# Designing a nanobody against an IrrE N-terminal-like protein

The target, an IrrE N-terminal-like domain-containing protein from Lachnospiraceae: MAIINNPFDMVEEAFKNLYPNKSYRAYIDTDVKDDKGEPVFGATLFPEDGSEPTVFISADLILLDSVEILAHELAHVAVGVDVGHGKIWEYEFEKIFKEYNRIGIERFGEPQRE

The starting binder, a 124-residue nanobody: QVQLVESGGGLVQPGGSLRLSCAASGFTGRFDTMGWFRQDPGKEREFVAALNNYRRKTAYADSVKGRFTISRDNAKNTLYLQMNNPKPEDTAVYYCARVYYPLAEYEPEDFSYWGQGTQVTVSS

Predicted starting complex, target first:
Amino acid sequence: MAIINNPFDMVEEAFKNLYPNKSYRAYIDTDVKDDKGEPVFGATLFPEDGSEPTVFISADLILLDSVEILAHELAHVAVGVDVGHGKIWEYEFEKIFKEYNRIGIERFGEPQRE
Amino acid sequence: QVQLVESGGGLVQPGGSLRLSCAASGFTGRFDTMGWFRQDPGKEREFVAALNNYRRKTAYADSVKGRFTISRDNAKNTLYLQMNNPKPEDTAVYYCARVYYPLAEYEPEDFSYWGQGTQVTVSS
């Protein structure tokens, strides 16, 4: 029997594989805003004392969209405070999403044409 | 190997219409910002329009507002710019651009991926 994990857990596993020494907490929230107060699908908050960041994912997302948005926010955790969006962030985002897909192939098999 | 390929450029009469396309391939995910910029020879690239795919939020340069419409077909991963009532000052090379996150401002330096451009010429 195959054991099937939900896609949200697989993004978190991908992050832990890539960044084993980084931690975070993740929550689903009905009113997620960026640091400028604009509505967004996800946000990452870094405490002033340098302790583990908190990730928020919008309750308005379907599960598969939540996967991409979680990877987006975990890219912020990967690059750390004060980096923000940019080429470094995009590099880490692509790594996280590709590792998520690799785990999916490992657990559910790759397409026969690969 | 990500790629953006513009098409649909050409010669158009003032007051006519033209539709530009930008085919995207090789990109991870689909929550991004895509946009159109244009450039005259010897000038900096100028923002034309952008679309945030998260909420289908759009933005337009004042010079094209009400005449141009940006849209996207997610199934075809293709961005469009519908150019209605073009004017001679709209003559330029038009570039498609993409970045994986929402933007507050639309500067060329904020976009990570660019196409090769397509020429639009509005006859005078």

The site lay mainly on helical parts of the target. The binder's CDR1 and CDR2 loops met the target's Phe41, Asp65, Glu68, Ile69 and Phe97, while CDR3 covered its His85, Gly86, Trp89, Glu90, Phe93 and Glu94. Numbering runs sequentially along each chain, without an antibody scheme, and every swap refers to the binder. All structures and binding effects here were computed, not measured.

## Trial 1

The swap was Y113R, and the predicted hold on the target was tighter. In CDR3, the binder's hydrogen bond from Tyr113 to the target's Glu94 became a salt bridge from Arg113, suggesting that positive charge suited this acidic spot. The binder's Phe27 also settled against the target's Glu68, Phe93 and Phe97, while some packing was lost elsewhere. Arg113 was carried forward.

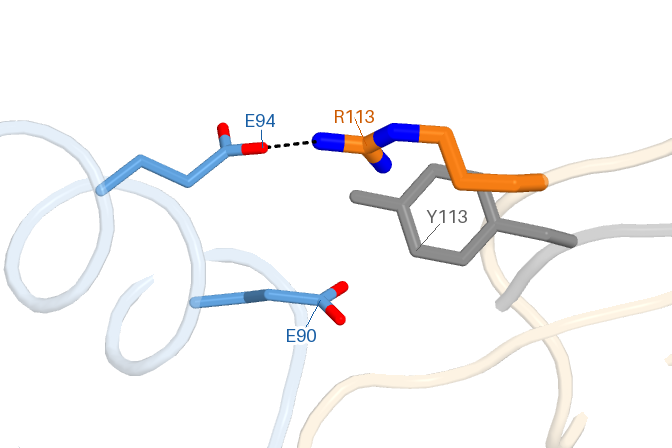
Y113R beside the target's Glu90 and Glu94, with the old side chain gray, the new one orange and target residues blue. The close-ups each come from a single predicted structure, whose polar contacts are dashed; the text follows the consensus of the predictions, so the two can differ.

## Trial 2

With Y54L + Y100R + L103D + S112D, predicted binding suffered greatly, and the variant could not be placed reliably. The binder's Tyr54 had rested against the target's Phe41, and its Tyr100 against Glu90, Phe93 and Glu94. Losing those rings may have hurt, as might putting an acid at 112, where serine had hydrogen-bonded to the target's Glu90.

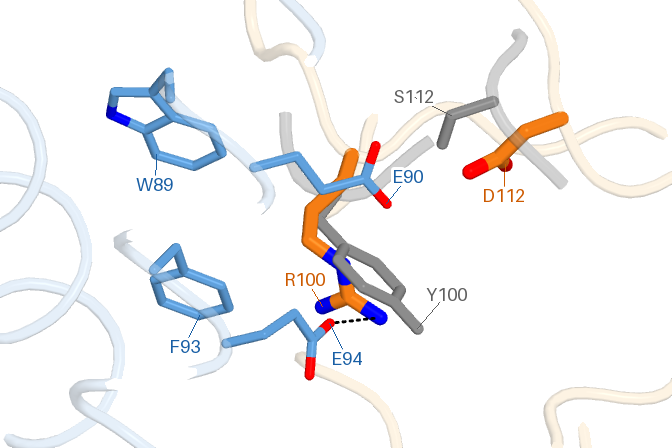
Y100R and S112D near the target's Trp89, Glu90, Phe93 and Glu94.

## Trial 3

Judged against the running best, the R30S + V99T + S112D + R113Y variant's modelled hold was far looser, with no dependable pose. The swaps removed the binder's salt bridges from Arg30 to the target's Asp65 and from Arg113 to its Glu94. Shedding positive charge while adding an aspartate probably suited this acidic surface poorly.

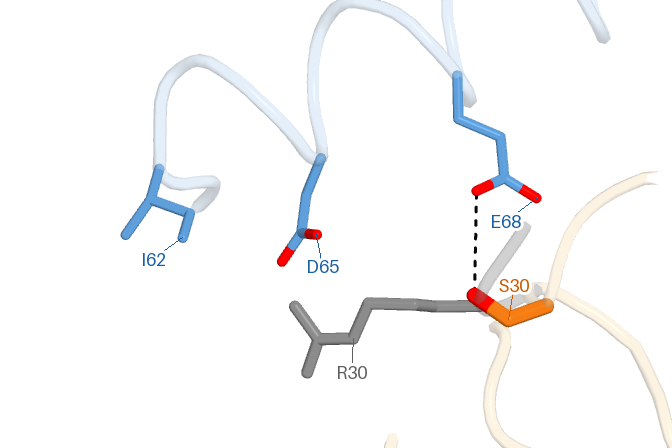
R30S near the target's Ile62, Asp65 and Glu68.

## Trial 4

The predicted effect of G29Y on binding was roughly null. In CDR1, the binder's Gly29 had only grazed the target's Glu68, whereas Tyr29 lay against Glu68, Phe93 and Phe97. However, the binder's Phe27 lost touch with Glu68 and Phe93, so one ring apparently just took over from another. The swap was not kept.

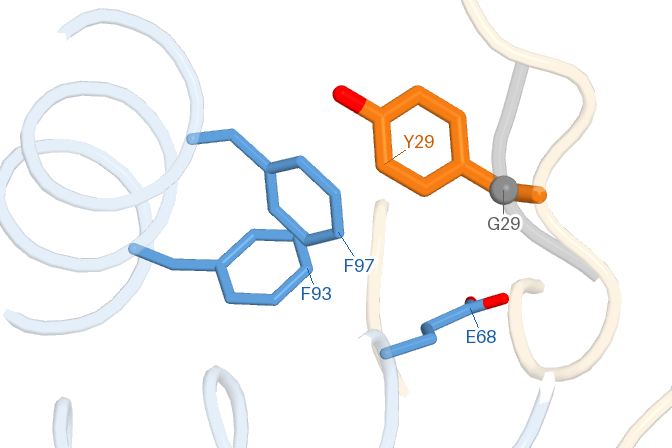
G29Y with the target's Glu68, Phe93 and Phe97.

## Trial 5

Predicted affinity after V99T + Y100R + L103D + E107D stood far below that of the running best, and the pose was uncertain. Of these CDR3 residues, only Tyr100 had been firmly engaged with the target. As in trial 2, replacing its ring beside the target's Phe93 with a flexible, charged chain was a plausible but unproven cause.

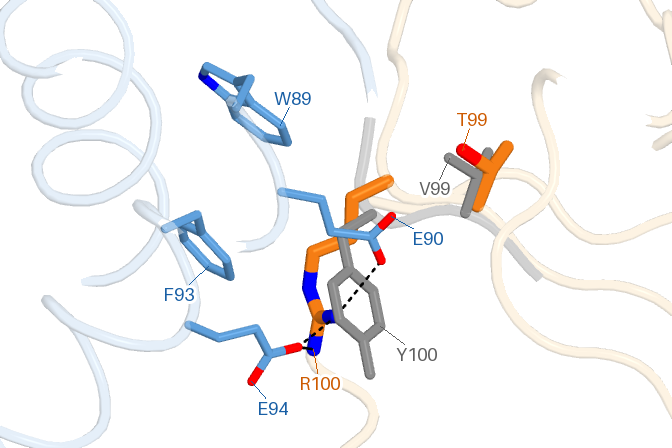
Y100R and V99T near the target's Trp89, Glu90, Phe93 and Glu94.

## Trial 6

R55L was expected to weaken binding severely, and it left no trustworthy pose. The binder's Arg55, in CDR2, had merely brushed the target's Pro39 and Val40, so the contacts did not explain the loss. Its charge may have mattered at longer range, or it may have supported the loop's shape.

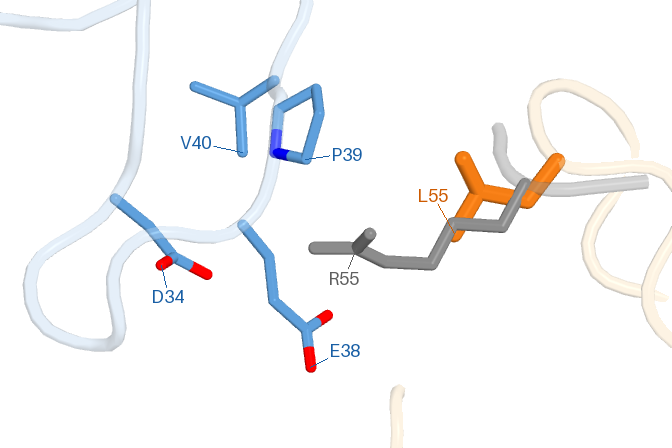
R55L, laid onto the earlier design's pose, near the target's Asp34, Glu38, Pro39 and Val40.

## Trial 7

The swaps were F27L + G29Y + Y100F + L103D, and the predicted hold was tighter. The binder's Tyr29 covered the target's Glu68, Phe93 and Phe97, while Leu27 reached Phe97, Lys98 and Asn101. Unlike in trial 4, the pair seemed to share the surface instead of competing for it.

In CDR3, Phe100 preserved the tyrosine's contacts, Asp103 gained a hydrogen bond to the target's His85, and Pro102 met its His72 and His85. All four swaps were carried forward, with none individually credited.

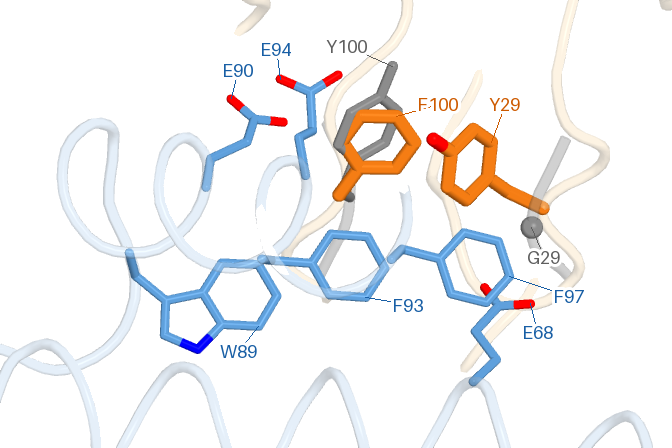
Y100F and G29Y with the target's Glu68, Trp89, Glu90, Phe93, Glu94 and Phe97.

## Trial 8

With L27R + F31L + Y54H + V99F, predicted binding suffered badly, and no convincing pose emerged. The binder's Phe31 and Tyr54 had both covered the target's Phe41 and Ile69, so changing them together may have weakened that hydrophobic contact. Arg27 also brought positive charge to a position beside the target's Lys98.

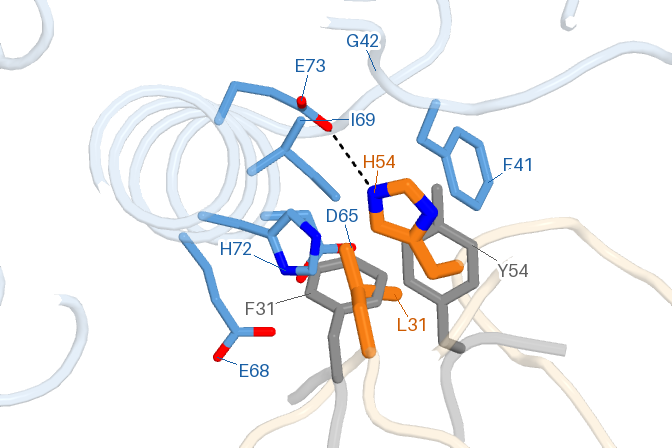
F31L and Y54H near the target's Phe41, Asp65, Glu68 and Ile69.

## Trial 9

Judged against the running best, the F31L + D32E + V99T + Y101A variant's modelled hold was firmer. The binder's Leu31 still met the target's Phe41, Asp65 and Ile69 and kept the backbone hydrogen bond to Glu68. Neither Glu32 nor Thr99 made a lasting contact.

The binder's Tyr101 had spanned the target's His85, Gly86, Trp89 and Glu90, whereas Ala101 touched only His85. Meanwhile, the binder's Arg98 gained salt bridges to the target's Glu90 and Glu94, and Phe100 reached Trp89, perhaps because the smaller side chain made room. The binder's Tyr54 and Phe100 lost hydrogen bonds, but all four swaps were carried forward.

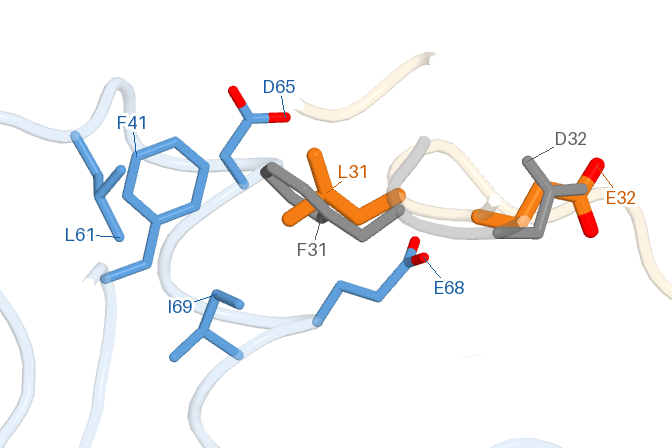
F31L and D32E with the target's Phe41, Leu61, Asp65, Glu68 and Ile69.

## Trial 10

The predicted effect of L27F + Y29G + L31F + F100Y was strongly unfavorable. With these starting residues restored, the binder's Phe31 touched more of the target than leucine had, and Tyr100 matched phenylalanine's contacts. But Gly29 gave up the target's Phe93 and Phe97, and Phe27 moved toward Phe93 and Glu94, leaving Lys98 and Asn101. Losing the Leu27–Tyr29 arrangement may have been the main cost.

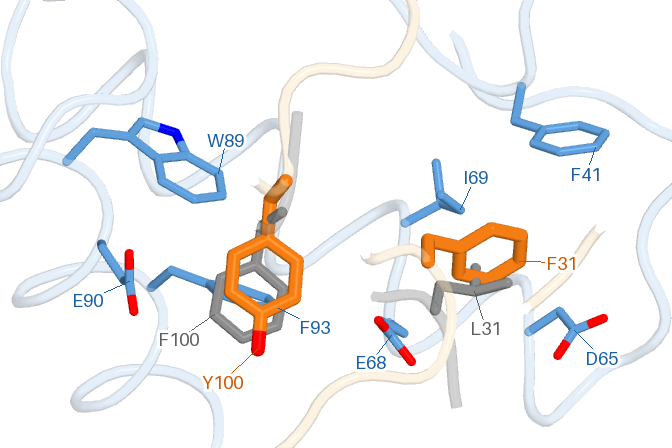
L31F and F100Y with the target's Phe41, Asp65, Glu68, Ile69, Trp89, Glu90 and Phe93.

## Trial 11

Predicted affinity after L27Y + R30F + L31P + F100W stood far below that of the running best, with no reliable placement. The binder's Phe30 could not replace the arginine's salt bridge to the target's Asp65. Proline lacks an amide hydrogen, so it may have disrupted backbone bonding to the target's Glu68, and tryptophan may have been too bulky at 100.

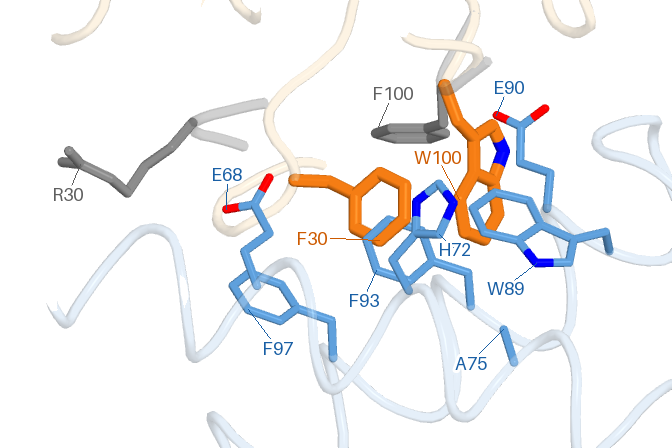
F100W and R30F, laid onto the earlier design's pose, near the target's Glu68, His72, Trp89 and Phe93.

## Trial 12

T28V + R30N + F100I + A101Q was expected to weaken binding greatly, and its pose could not be trusted. The binder again lost Arg30's charge opposite the target's Asp65. A branched isoleucine also replaced the flat ring against the target's Trp89 and Phe93, and either loss could have contributed.

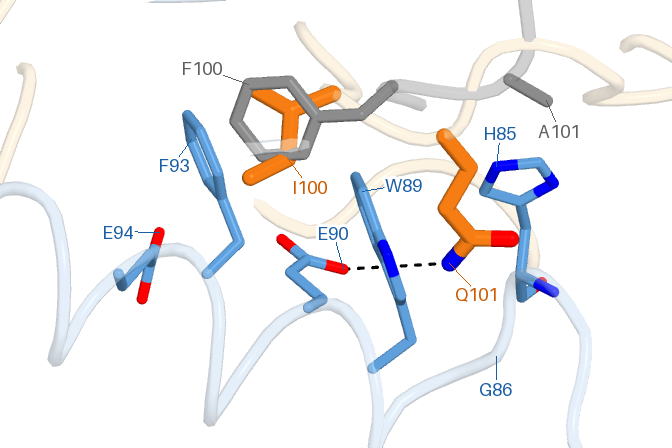
F100I and A101Q near the target's His85, Trp89, Glu90 and Phe93.

## Trial 13

The swaps were T28S + Y29L + L31F + S112G, and the predicted hold was much looser. The binder's Leu29 and Phe31 retained their predecessors' partners, but Gly112 could not make serine's hydrogen bond to the target's Glu90. The binder's Leu27 also slipped off the target's Lys98 and Asn101. These losses in both CDR1 and CDR3 may have added up.

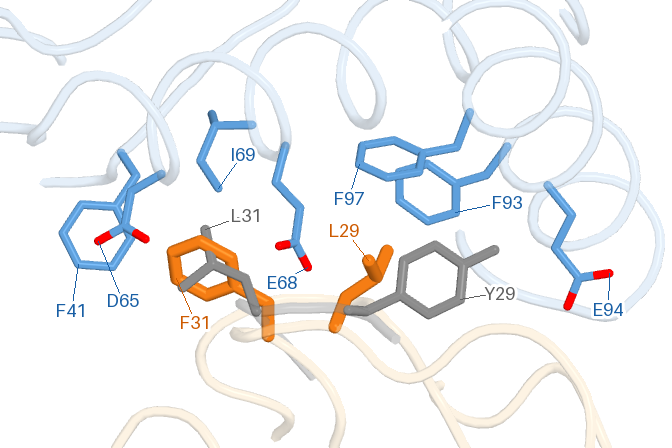
L31F and Y29L with the target's Phe41, Asp65, Glu68, Ile69, Phe93 and Phe97.

## Trial 14

With L27F + Y29G + L31F + R113Y, predicted binding suffered heavily, and the model found no credible pose. This repeated the CDR1 reversions of trial 10 and also removed the binder's Arg113, which by then formed salt bridges with the target's Glu90 and Glu94. Both aromatic packing and charge pairing were probably weakened.

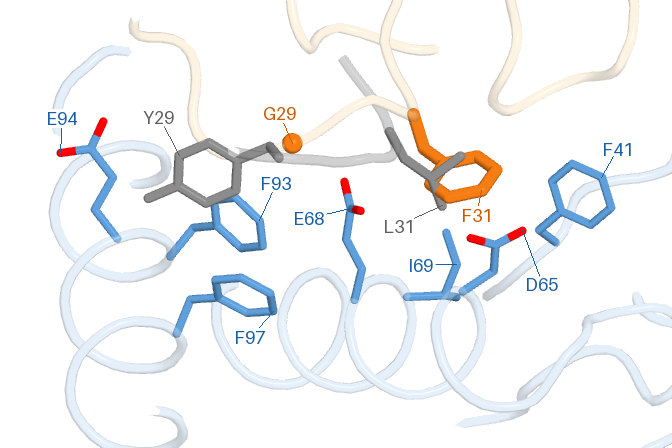
L31F and Y29G near the target's Phe41, Glu68, Ile69, Phe93 and Phe97.

## Trial 15

Judged against the running best, the T33V variant's modelled hold was firmer. Neither threonine nor valine at this CDR1 position made steady contact with the target, although the binder's Tyr54 regained the target's Ile69. Trading a hydroxyl for a methyl may have helped indirectly by settling the binder's loops. Val33 was carried forward.

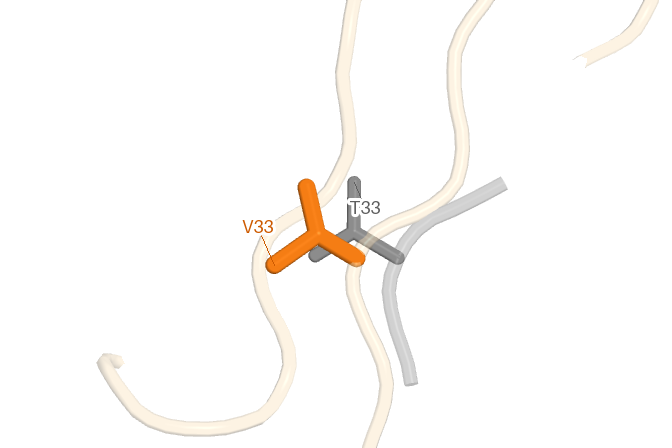
T33V, with no target residue close enough to be drawn.

## Trial 16

The predicted effect of Y29I + F100G + P102T + S112G was strongly unfavorable. The pose shifted, and the binder's Ile29 made no steady contact. Its Gly100 traded packing against the target's Trp89, Glu90 and Phe93 for backbone hydrogen bonds to His72 and His76, while Thr102 and Gly112 only skimmed the surface. The new polar contacts apparently could not make up for the lost packing.

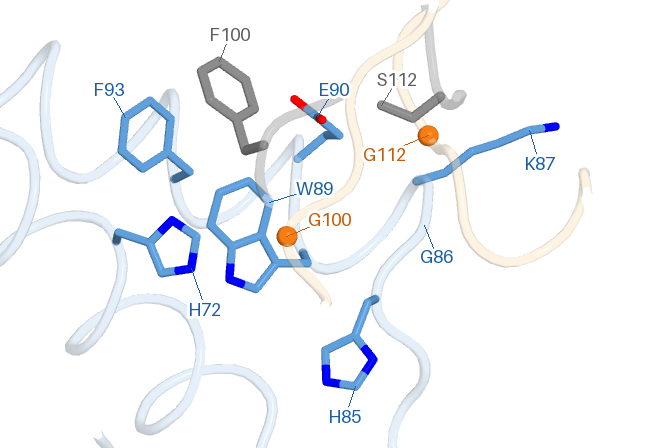
F100G and S112G with the target's His72, Gly86, Trp89, Glu90 and Phe93.

## Trial 17

Predicted affinity after T28S + Y29V + R30K + R98Y stood far below that of the running best, and the placement was unreliable. The binder lost Tyr29's ring and Arg98's salt bridges to the target's Glu90 and Glu94. Lys30 preserved the positive charge, but the accompanying swaps left it unclear whether lysine could stand in for arginine.

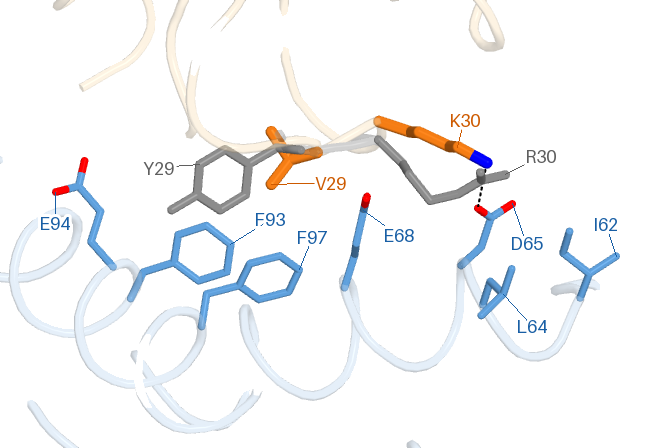
Y29V and R30K near the target's Asp65, Glu68, Phe93 and Phe97.

## The final design

The best design came from trial 15 and carried F27L + G29Y + F31L + D32E + T33V + V99T + Y100F + Y101A + L103D + Y113R. Its interface was modelled with confidence, and its predicted binding was far better than the starting binder's.

Final sequence: QVQLVESGGGLVQPGGSLRLSCAASGLTYRLEVMGWFRQDPGKEREFVAALNNYRRKTAYADSVKGRFTISRDNAKNTLYLQMNNPKPEDTAVYYCARTFAPDAEYEPEDFSRWGQGTQVTVSS

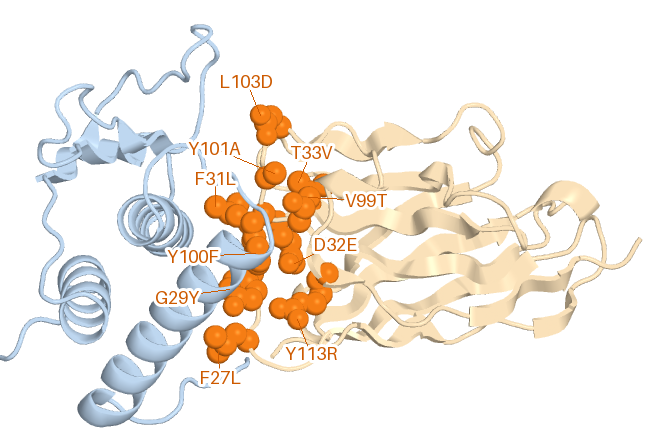
The whole final complex, with the target pale blue, the binder pale orange and side chains that differ from the start as orange spheres.

## What this target wants

The predictions favored positive charge opposite the target's acids: the binder's Arg30 at Asp65, and its Arg98 and Arg113 at Glu90 and Glu94. The binder's Ser112 added a hydrogen bond to Glu90.

They also favored hydrophobic side chains that shared the surface. The binder's Tyr29 and Phe100 covered the target's Phe93, reaching Phe97 and Trp89 respectively, with a leucine at 27 alongside. The binder's Leu31 and Tyr54 covered the target's Phe41 and Ile69, while its compact Ala101 and Pro102 met His85 and His72. Valine was preferred to threonine at 33.

The predictions argued against removing the interface arginines or the binder's Arg55, placing an acid or glycine at 112, and replacing the ring at 100 with a charged, aliphatic or bulkier residue, or with glycine. Only the Arg55 warning rested on a single swap, so the others remained inferences from combined changes.